# Fitting a minibinder to a plant FAS1 domain

The surface covered by this 94-residue minibinder was part helix and part loop. The helices presented leucines, a tyrosine and a cluster of glutamines, while the loops added valines, a phenylalanine and an aspartate. This patch belonged to the FAS1 domain of fasciclin-like arabinogalactan protein 6 from Arabidopsis thaliana.

Target sequence: PINLTAILEAGHQFTTLIQLLNTTQVGFQVSVQLNSSDQGMTIFAPTDNAFNKLKPGTLNSLTYQQQIQLMLYHIIPKYYSLSDLLLASNPVRTQATGQDGGVFGLNFTGQAQSNQVNVSTGVVETRINNALRQQFPLAVYVVDSVL

Starting binder sequence: MSERELRRKIRIAIRLFRRIRRRVRRAYRRTSSPEDRRVYQRVLDLVDRFERSDKSEEDVKRLIEELNELSKGHPRALRFIAILLVQLMILFND

The predicted pose of the binder on its target:
């Protein structure tokens, strides 16, 4: 079975993300979904540096439900390689928007020539720096901004 | 923060508040819960008051605080706008 926490620990710069996935139980939800879903999942992992860009106390000021939704916003319930993201119809739905969704997705832009993909929330835009994993059924991409 | 960057953040915040209003109007129309409808009306009243304001930085920050306090009091009813509130709080984190 795929272990998201182990993947993030091996990356060494995701301590805040791991803590949030644990406290919100979204990490548990991912594990269950990966074992039962045939579509896979794509996860954007903000680095500790990305969280450090937030004003101190910002995360602690979020309610539990807001923290859950923030974690779910970083998760797409389908496997996408980088080339898949460039071809996807924007906006791509996240877990935060759910099945009622479509109000908030993620927008992907880039040029095939450069292999560079940017992700945008409409408020924040950042580059996908690299992949911790890009093998079906799970893709994990590193971002330096909290989405 | 430069004046140009502040104006940009205010424009983005206004867009997000209007998205909140649209979603809450839709929820208001669809809900069978009188309790939820009253919460939705409170949100709509707050956004409408902001729309009549000068839309200064302080008006934006006040609305963010008011919406967040309402969300804390009604976390299930307002779960569907949580990402919008988080985006607003992150936007004005400087």
């Amino acid at each position: 079975p795929i272990n998201l926490t182990a993947i993030l620990e091996a990356g060494h710069q995701f301590t805040t993300l791991i803590q949030l996935l644990n406290t919100t139980q979204v990490g548990f939800q991912v594990s269950v979904q990966l074992n039962s879903s045939d579509q896979g999942m794509t996860i954007f992992a903000p680095t500790d540096n990305a969280f450090n860009k937030l004003k101190p106390g910002t995360l602690n000021s979020l309610t539990y439900q807001q923290q859950i939704q923030l974690m779910l916003y970083h998760i797409i319930p389908k496997y996408y390689s980088l080339s898949d993201l460039l071809l996807a119809s924007n906006p791509v739905r996240t877990q935060a928007t759910g099945q009622d969704g479509g109000v908030f997705g993620l927008n992907f832009t880039g040029q095939a020539q450069s292999n560079q993909v940017n992700v945008s929330t409409g408020v924040v835009e950042t580059r996908i720096n690299n992949a911790l994993r890009q093998q079906f059924p799970l893709a994990v991409y590193v971002v330096d901004s909290v989405l | 923060m430069s004046e140009r960057e502040l104006r940009r953040k205010i424009r983005i915040a206004i867009r997000l508040f209007r998205r909140i209003r649209r979603r809450v109007r839709r929820a208001y129309r669809r809900t069978s819960s009188p309790e939820d409808r009253r919460v939705y009306q409170r949100v709509l009243d707050l956004v409408d008051r902001f729309e009549r304001s000068d839309k200064s930085e302080e008006d934006v920050k006040r609305l963010i605080e008011e919406l967040n306090e309402l969300s804390k009091g009604h976390p299930r009813a307002l779960r569907f706008i949580a990402i919008l509130l988080v985006q607003l709080m992150i936007l004005f984190n400087d």

Every structure and every effect on binding described here was computed, not measured.

At the start, the binder's helix 4 made most of the contacts, with I83 against target Q69, Y73, A96 and F104. Helix 1 lay along the target's loops, and helix 3 met target T63 and Q66. Each variant was built on the best design so far, called the template, and compared with it.

## Helix 4 and its flanking helices

Following K72L and I90Y, predicted binding was reduced. Binder residue 72 still rested on target T63, and the new tyrosine kept target L54 while hydrogen bonding to the backbone of target L147. However, binder I12 left target V123, and the hydrogen bond to target Q66 passed from binder N68 to S71. The bulky ring may have nudged the binder, though its effect was not isolated.

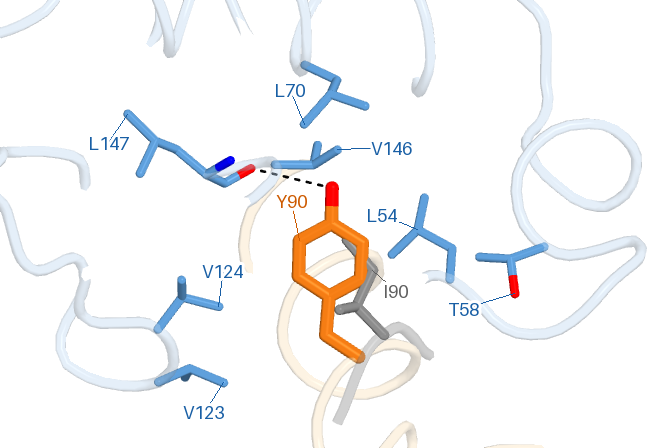
I90Y near target L54, V146 and L147, with the old side chain in gray, the new one in orange and target residues in blue. These views use one predicted model apiece and draw its polar contacts as dashes; the discussion ignores those that don't recur across predictions.

Due to I12F, R23I, I83W and V86R, the modelled interaction was severely undermined. The binder could not be placed reliably, so there were no new contacts to interpret. Binder I83 and V86 had occupied the middle of the interface, where a large ring and a long, charged side chain could plausibly be hard to fit.

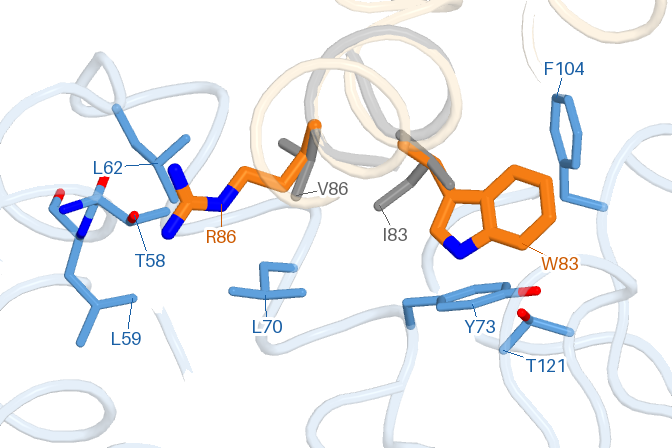
I83W and V86R laid onto the template's pose, near target L62, L70, Y73 and F104.

For the I12H and K72H variant, predicted binding was far weaker than the template's. Binder H12 lay against target G122 and V123, while H72 kept target T63 and hydrogen bonded to the backbone of target S61. Binder L16 lost target V123, but other contacts formed, leaving the size of the drop unexplained.

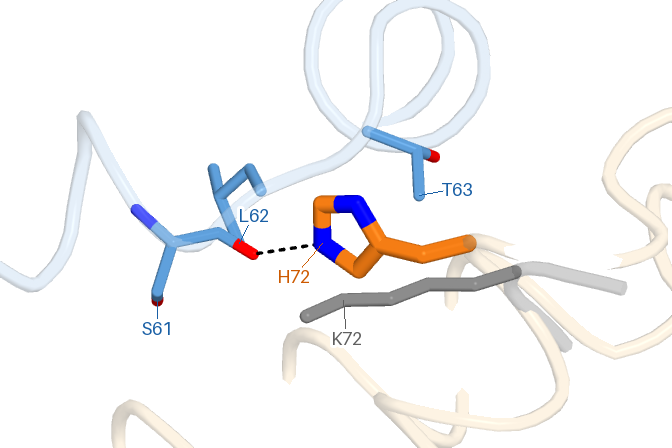
K72H beside target S61, L62 and T63.

Relative to the template, R79A with Q87R seemed to disfavor complex formation in the model. Alanine was too short to keep the arginine's packing against target Q69. Binder residue 87 moved from target V123 to Y73, bringing a charge into largely hydrophobic surroundings. Either change could have been costly, and the starting design remained the template.

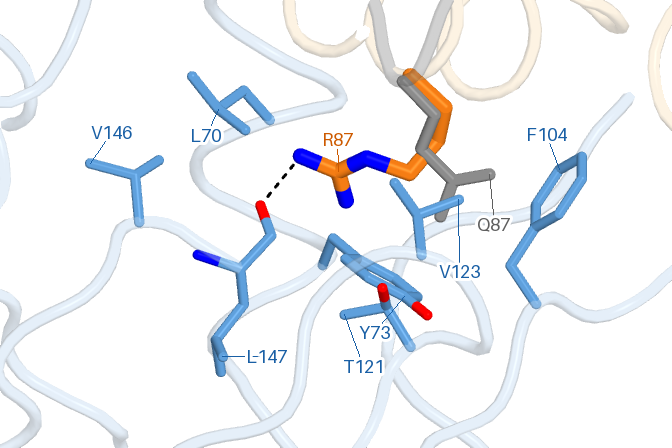
Q87R among target L70, Y73, T121 and V123.

## The polar rim and the neighbouring hydrophobic patch

Incorporating N68Q and F80N boosted predicted affinity. Glutamine, one methylene longer than asparagine, kept the hydrogen bond to target Q66 and also reached the backbone of target S61. Binder N80 only grazed target D100 and F104, whereas the phenylalanine had made no consistent contact.

Elsewhere, binder R23 formed a salt bridge with target D100, and binder R30 bonded to that aspartate's backbone. Binder P75 met target Q65, while K72 left target T63. Both substitutions entered the template.

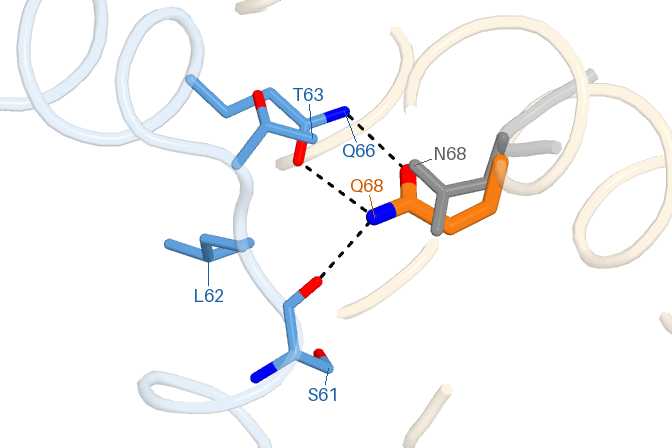
N68Q beside target S61, L62, T63 and Q66.

The pairing of R30K and R79K brought essentially no change in predicted binding. Both lysines preserved the positive charge, but the hydrogen bond to the target D100 backbone and the packing on target Q69 faded to glancing contacts. Neither arginine appeared essential, and the template stayed as it was.

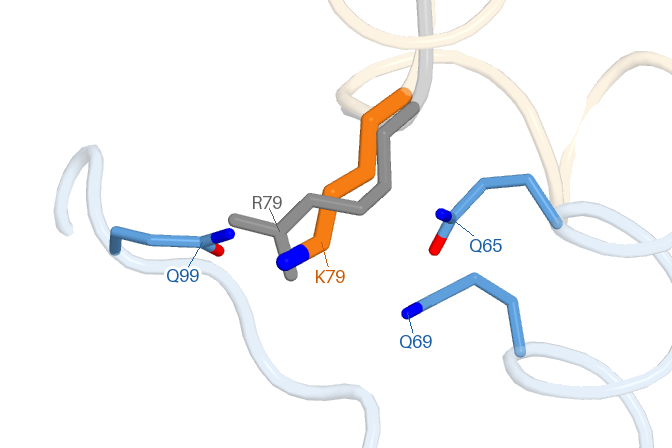
R79K near target Q65, Q69 and Q99.

Following R23Y, L85H, Q87Y and I90Y, predicted binding was sharply reduced. Binder H85 hydrogen bonded to target Q66, Y87 did so to target Y73, and Y90 spread across target L54, V124 and V146. Against that, binder residue 23 lost its salt bridge, and both it and I83 came away from target F104. Those losses may have outweighed the new contacts.

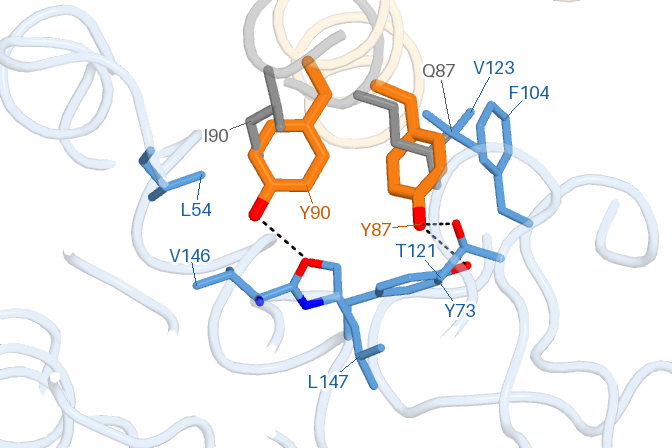
Q87Y and I90Y among target L54, Y73, T121, V123 and V146.

With G73E, L78M, R79L and N80F, the modelled interaction was largely undisturbed, and the template was kept. Binder positions 73 and 78 had no lasting target contact before or after. Leucine took over the packing on target Q69, and the restored phenylalanine met target Q99, while the binder's salt bridges to target D100 disappeared. Reversing F80N at no evident cost hinted that N68Q had driven the earlier gain, although the accompanying substitutions left this uncertain.

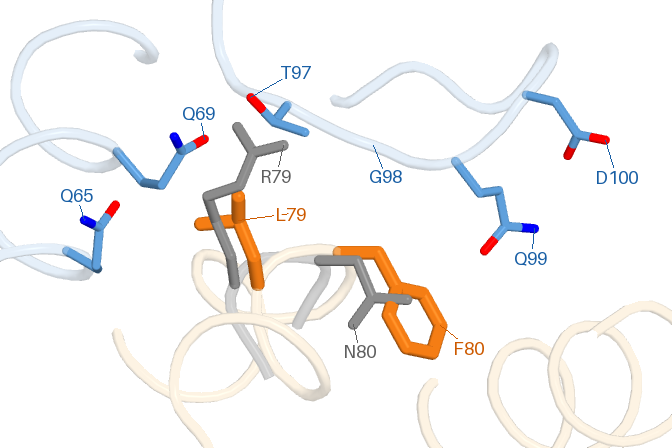
R79L and N80F near target Q65, Q69, Q99 and D100.

The variant with R8V, R19L, S71H and R79H was predicted to bind far more weakly than the template. Binder H71 gained a hydrogen bond to target T63, but H79 gave up target Q69. Binder V8 lost a faint contact with target V123, and L19 remained peripheral. Binder R23 also left target F104, and P75 left target Q65, suggesting a disturbance on both flanks that could not be traced to one substitution.

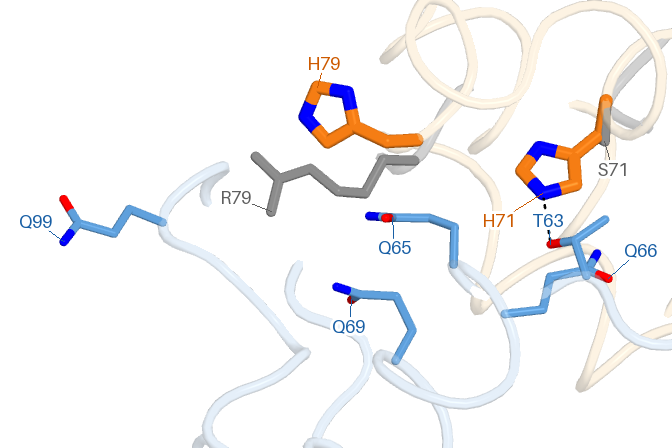
S71H and R79H near target T63, Q65, Q66 and Q69.

## Around target Y73 and V123

Relative to the template, R79L, L85V, V86I and Q87H together seemed to favor complex formation in the model. Binder L79 lay against target Q65 and Q69, while V85, like the leucine before it, only brushed target Q66. The slightly larger I86 kept target Q66 and exchanged target L62 for L70. Binder H87 covered target Y73, T121 and V123, where glutamine had packed only on V123.

A compact ring and an extra methyl group may have filled this surface more closely without crowding it, although no substitution could claim the gain alone. All four were carried forward.

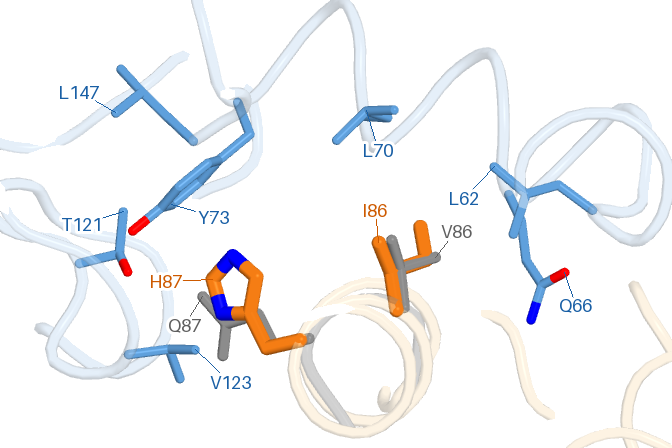
Q87H and V86I among target Q66, L70, Y73, T121 and V123.

Incorporating L16V, R23Y, R26F and H87Y greatly reduced predicted affinity. Binder Y87 held only target V123, and Y23 traded target D100 and F104 for G101. Binder V16 picked up target F104 as I83 lost it, and F26 found no stable partner. This was another poor result with tyrosines at both 23 and 87, so their effects could not be separated.

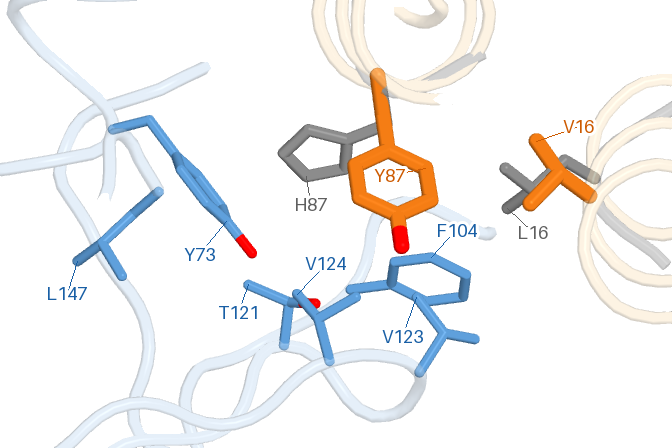
H87Y and L16V near target Y73, F104, T121 and V123.

The combination of I12A, H87L, M89A and N93S was a step back in predicted binding. Binder L87 kept target V123 but lost Y73 and T121, suggesting that hydrophobicity alone could not replace histidine's shape. Binder A89 no longer reached target L62, and A12 fell out of contact. A new backbone hydrogen bond between binder S93 and target K55 apparently did not compensate.

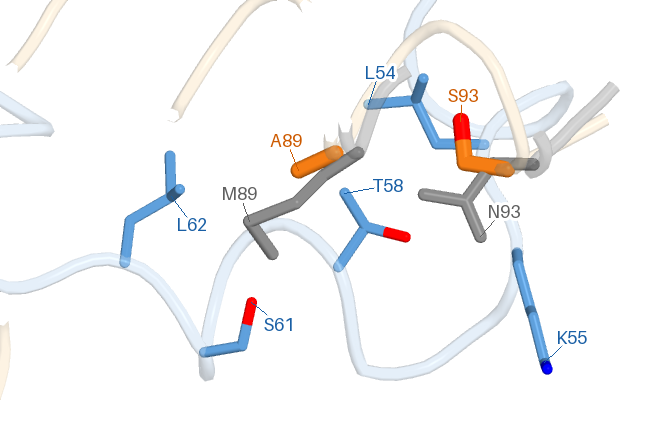
N93S and M89A beside target L54, K55, T58 and L62.

Following R76S and H87T, predicted binding fell steeply, and the binder's placement became too uncertain to read contacts from. Binder R76 had only skimmed target Q65, whereas H87 had spanned target Y73, T121 and V123. Replacing that ring with a short, branched threonine was therefore the likelier cause.

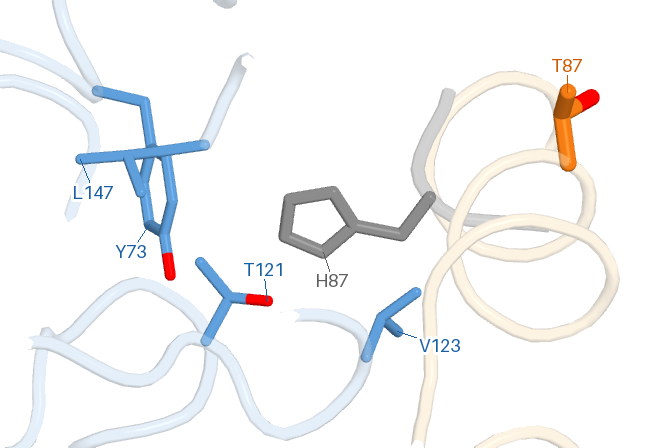
H87T laid onto the template's pose, near target Y73, T121, V123 and L147.

Due to R23W, I83W, M89S and D94W, the modelled interaction was badly undermined, and the binder shifted on the target. Binder W83 kept target Y73 and F104 but lost Q69 and A96, while W23 touched target D100 without a salt bridge. Binder S89 and W94 made only slight contact with target K55 and T58. With binder H87 also leaving target Y73, the tryptophan at 83 may have acted as a wedge.

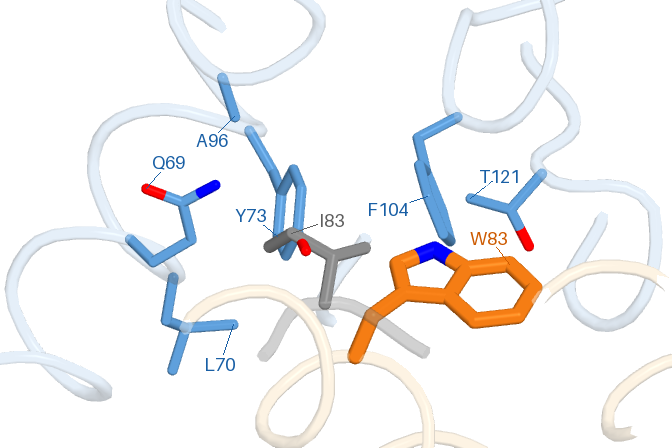
I83W among target Q69, Y73, A96 and F104.

## The edges of the interface

For the M89L and I90M variant, predicted binding was on par with the template's. The flexible M90 extended beyond target L54 to L70 and V146, while binder L89 loosened its hold on target L62. Gains and losses may have cancelled, and neither substitution was kept.

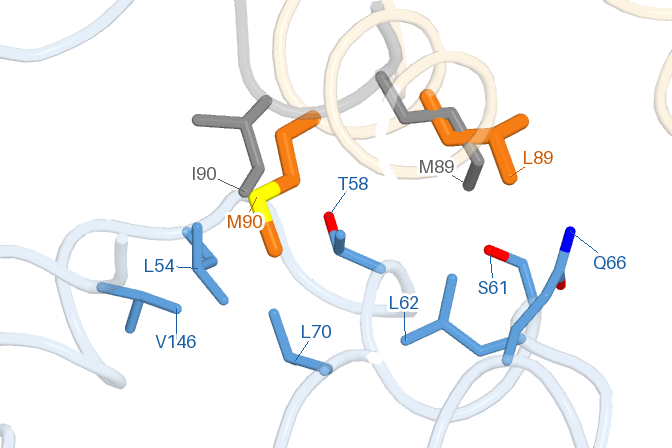
I90M and M89L near target L54, L62, L70 and V146.

Relative to the template, R23E, Q68N, L79K and D94L seemed to disfavor the modelled complex. Binder E23 still lay on target F104, but the salt bridge was gone, and its negative charge probably repelled target D100. The shorter N68 kept target Q66 but lost the target S61 backbone. Binder K79 retained only target Q69, and L94 hardly engaged the target.

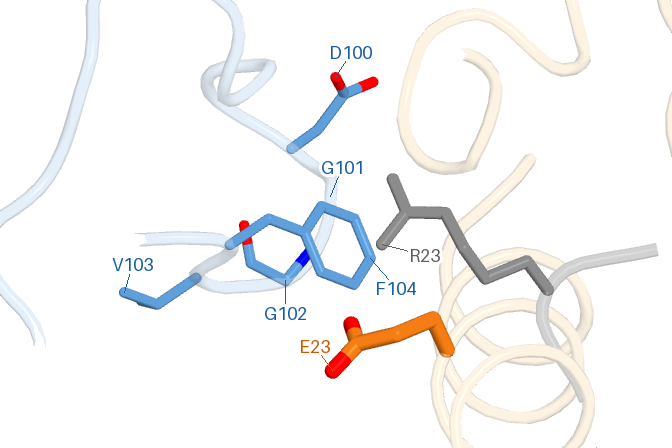
R23E beside the target loop from D100 to F104.

Incorporating I12L and M89L did not appreciably alter predicted affinity, so the template stood. Binder residue 12 stayed at the fringe of target G122 and V123, and L89 again made only light contact with target L62. Leucine appeared to be an acceptable replacement at both positions.

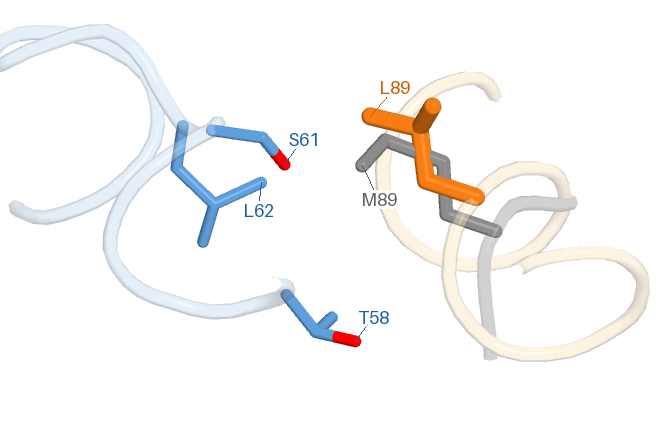
M89L beside target T58, S61 and L62.

The pairing of L63A and L79Q left predicted binding about level with the template's and was not adopted. Binder position 63 had no regular target contact in either form. Glutamine at 79 sat more loosely on target Q65 and Q69 than leucine had, while binder R30 regained its bond to the target D100 backbone.

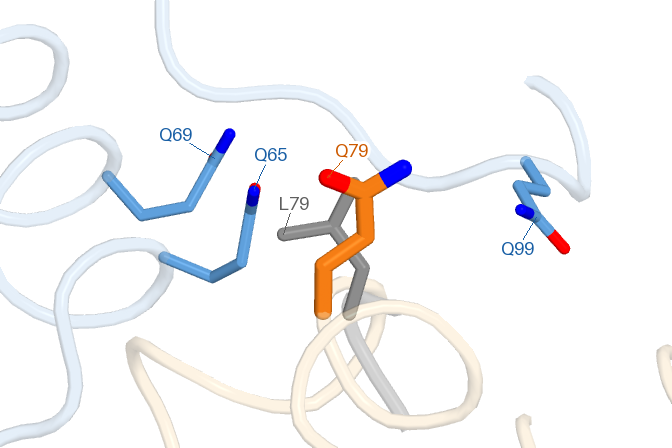
L79Q near target Q65, Q69 and Q99.

## The whole interface

The best design carried N68Q, R79L, F80N, L85V, V86I and Q87H. It was predicted to bind far better than the starting design, and its interface was modelled with confidence.

Final binder sequence: MSERELRRKIRIAIRLFRRIRRRVRRAYRRTSSPEDRRVYQRVLDLVDRFERSDKSEEDVKRLIEELQELSKGHPRALLNIAILVIHLMILFND

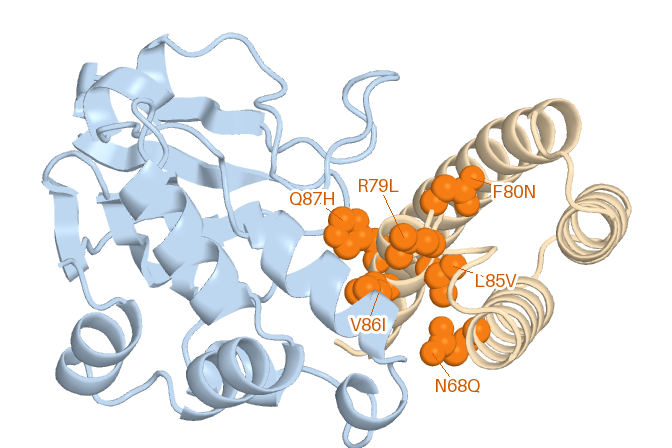
The final complex, with the target in pale blue, the binder in pale orange and the side chains that differ from the start as orange spheres.

The predictions favor medium-sized side chains along the binder's helix 4. These include isoleucine at 83 against target Q69, Y73, A96 and F104, isoleucine at 86 against target Q66 and L70, and histidine at 87 across target Y73, T121 and V123. Non-aromatic hydrophobic residues at 89 and 90 suit target L62 and L54. On the flanks, the predictions favor polar side chains with enough reach: arginine at binder position 23 for target D100 and F104, and glutamine at 68 for target S61 and Q66. Binder position 79 is more forgiving, accepting leucine, arginine, lysine or glutamine.

Because substitutions came in groups, the warnings are also inferences. The predictions argue against tryptophan at binder position 83, tyrosine at 90, arginine at 86 or 87, very small residues at 89, and giving up R23 or H87. Extra hydrogen bonds did not reliably improve predicted binding, so they are best added where they leave the central packing intact.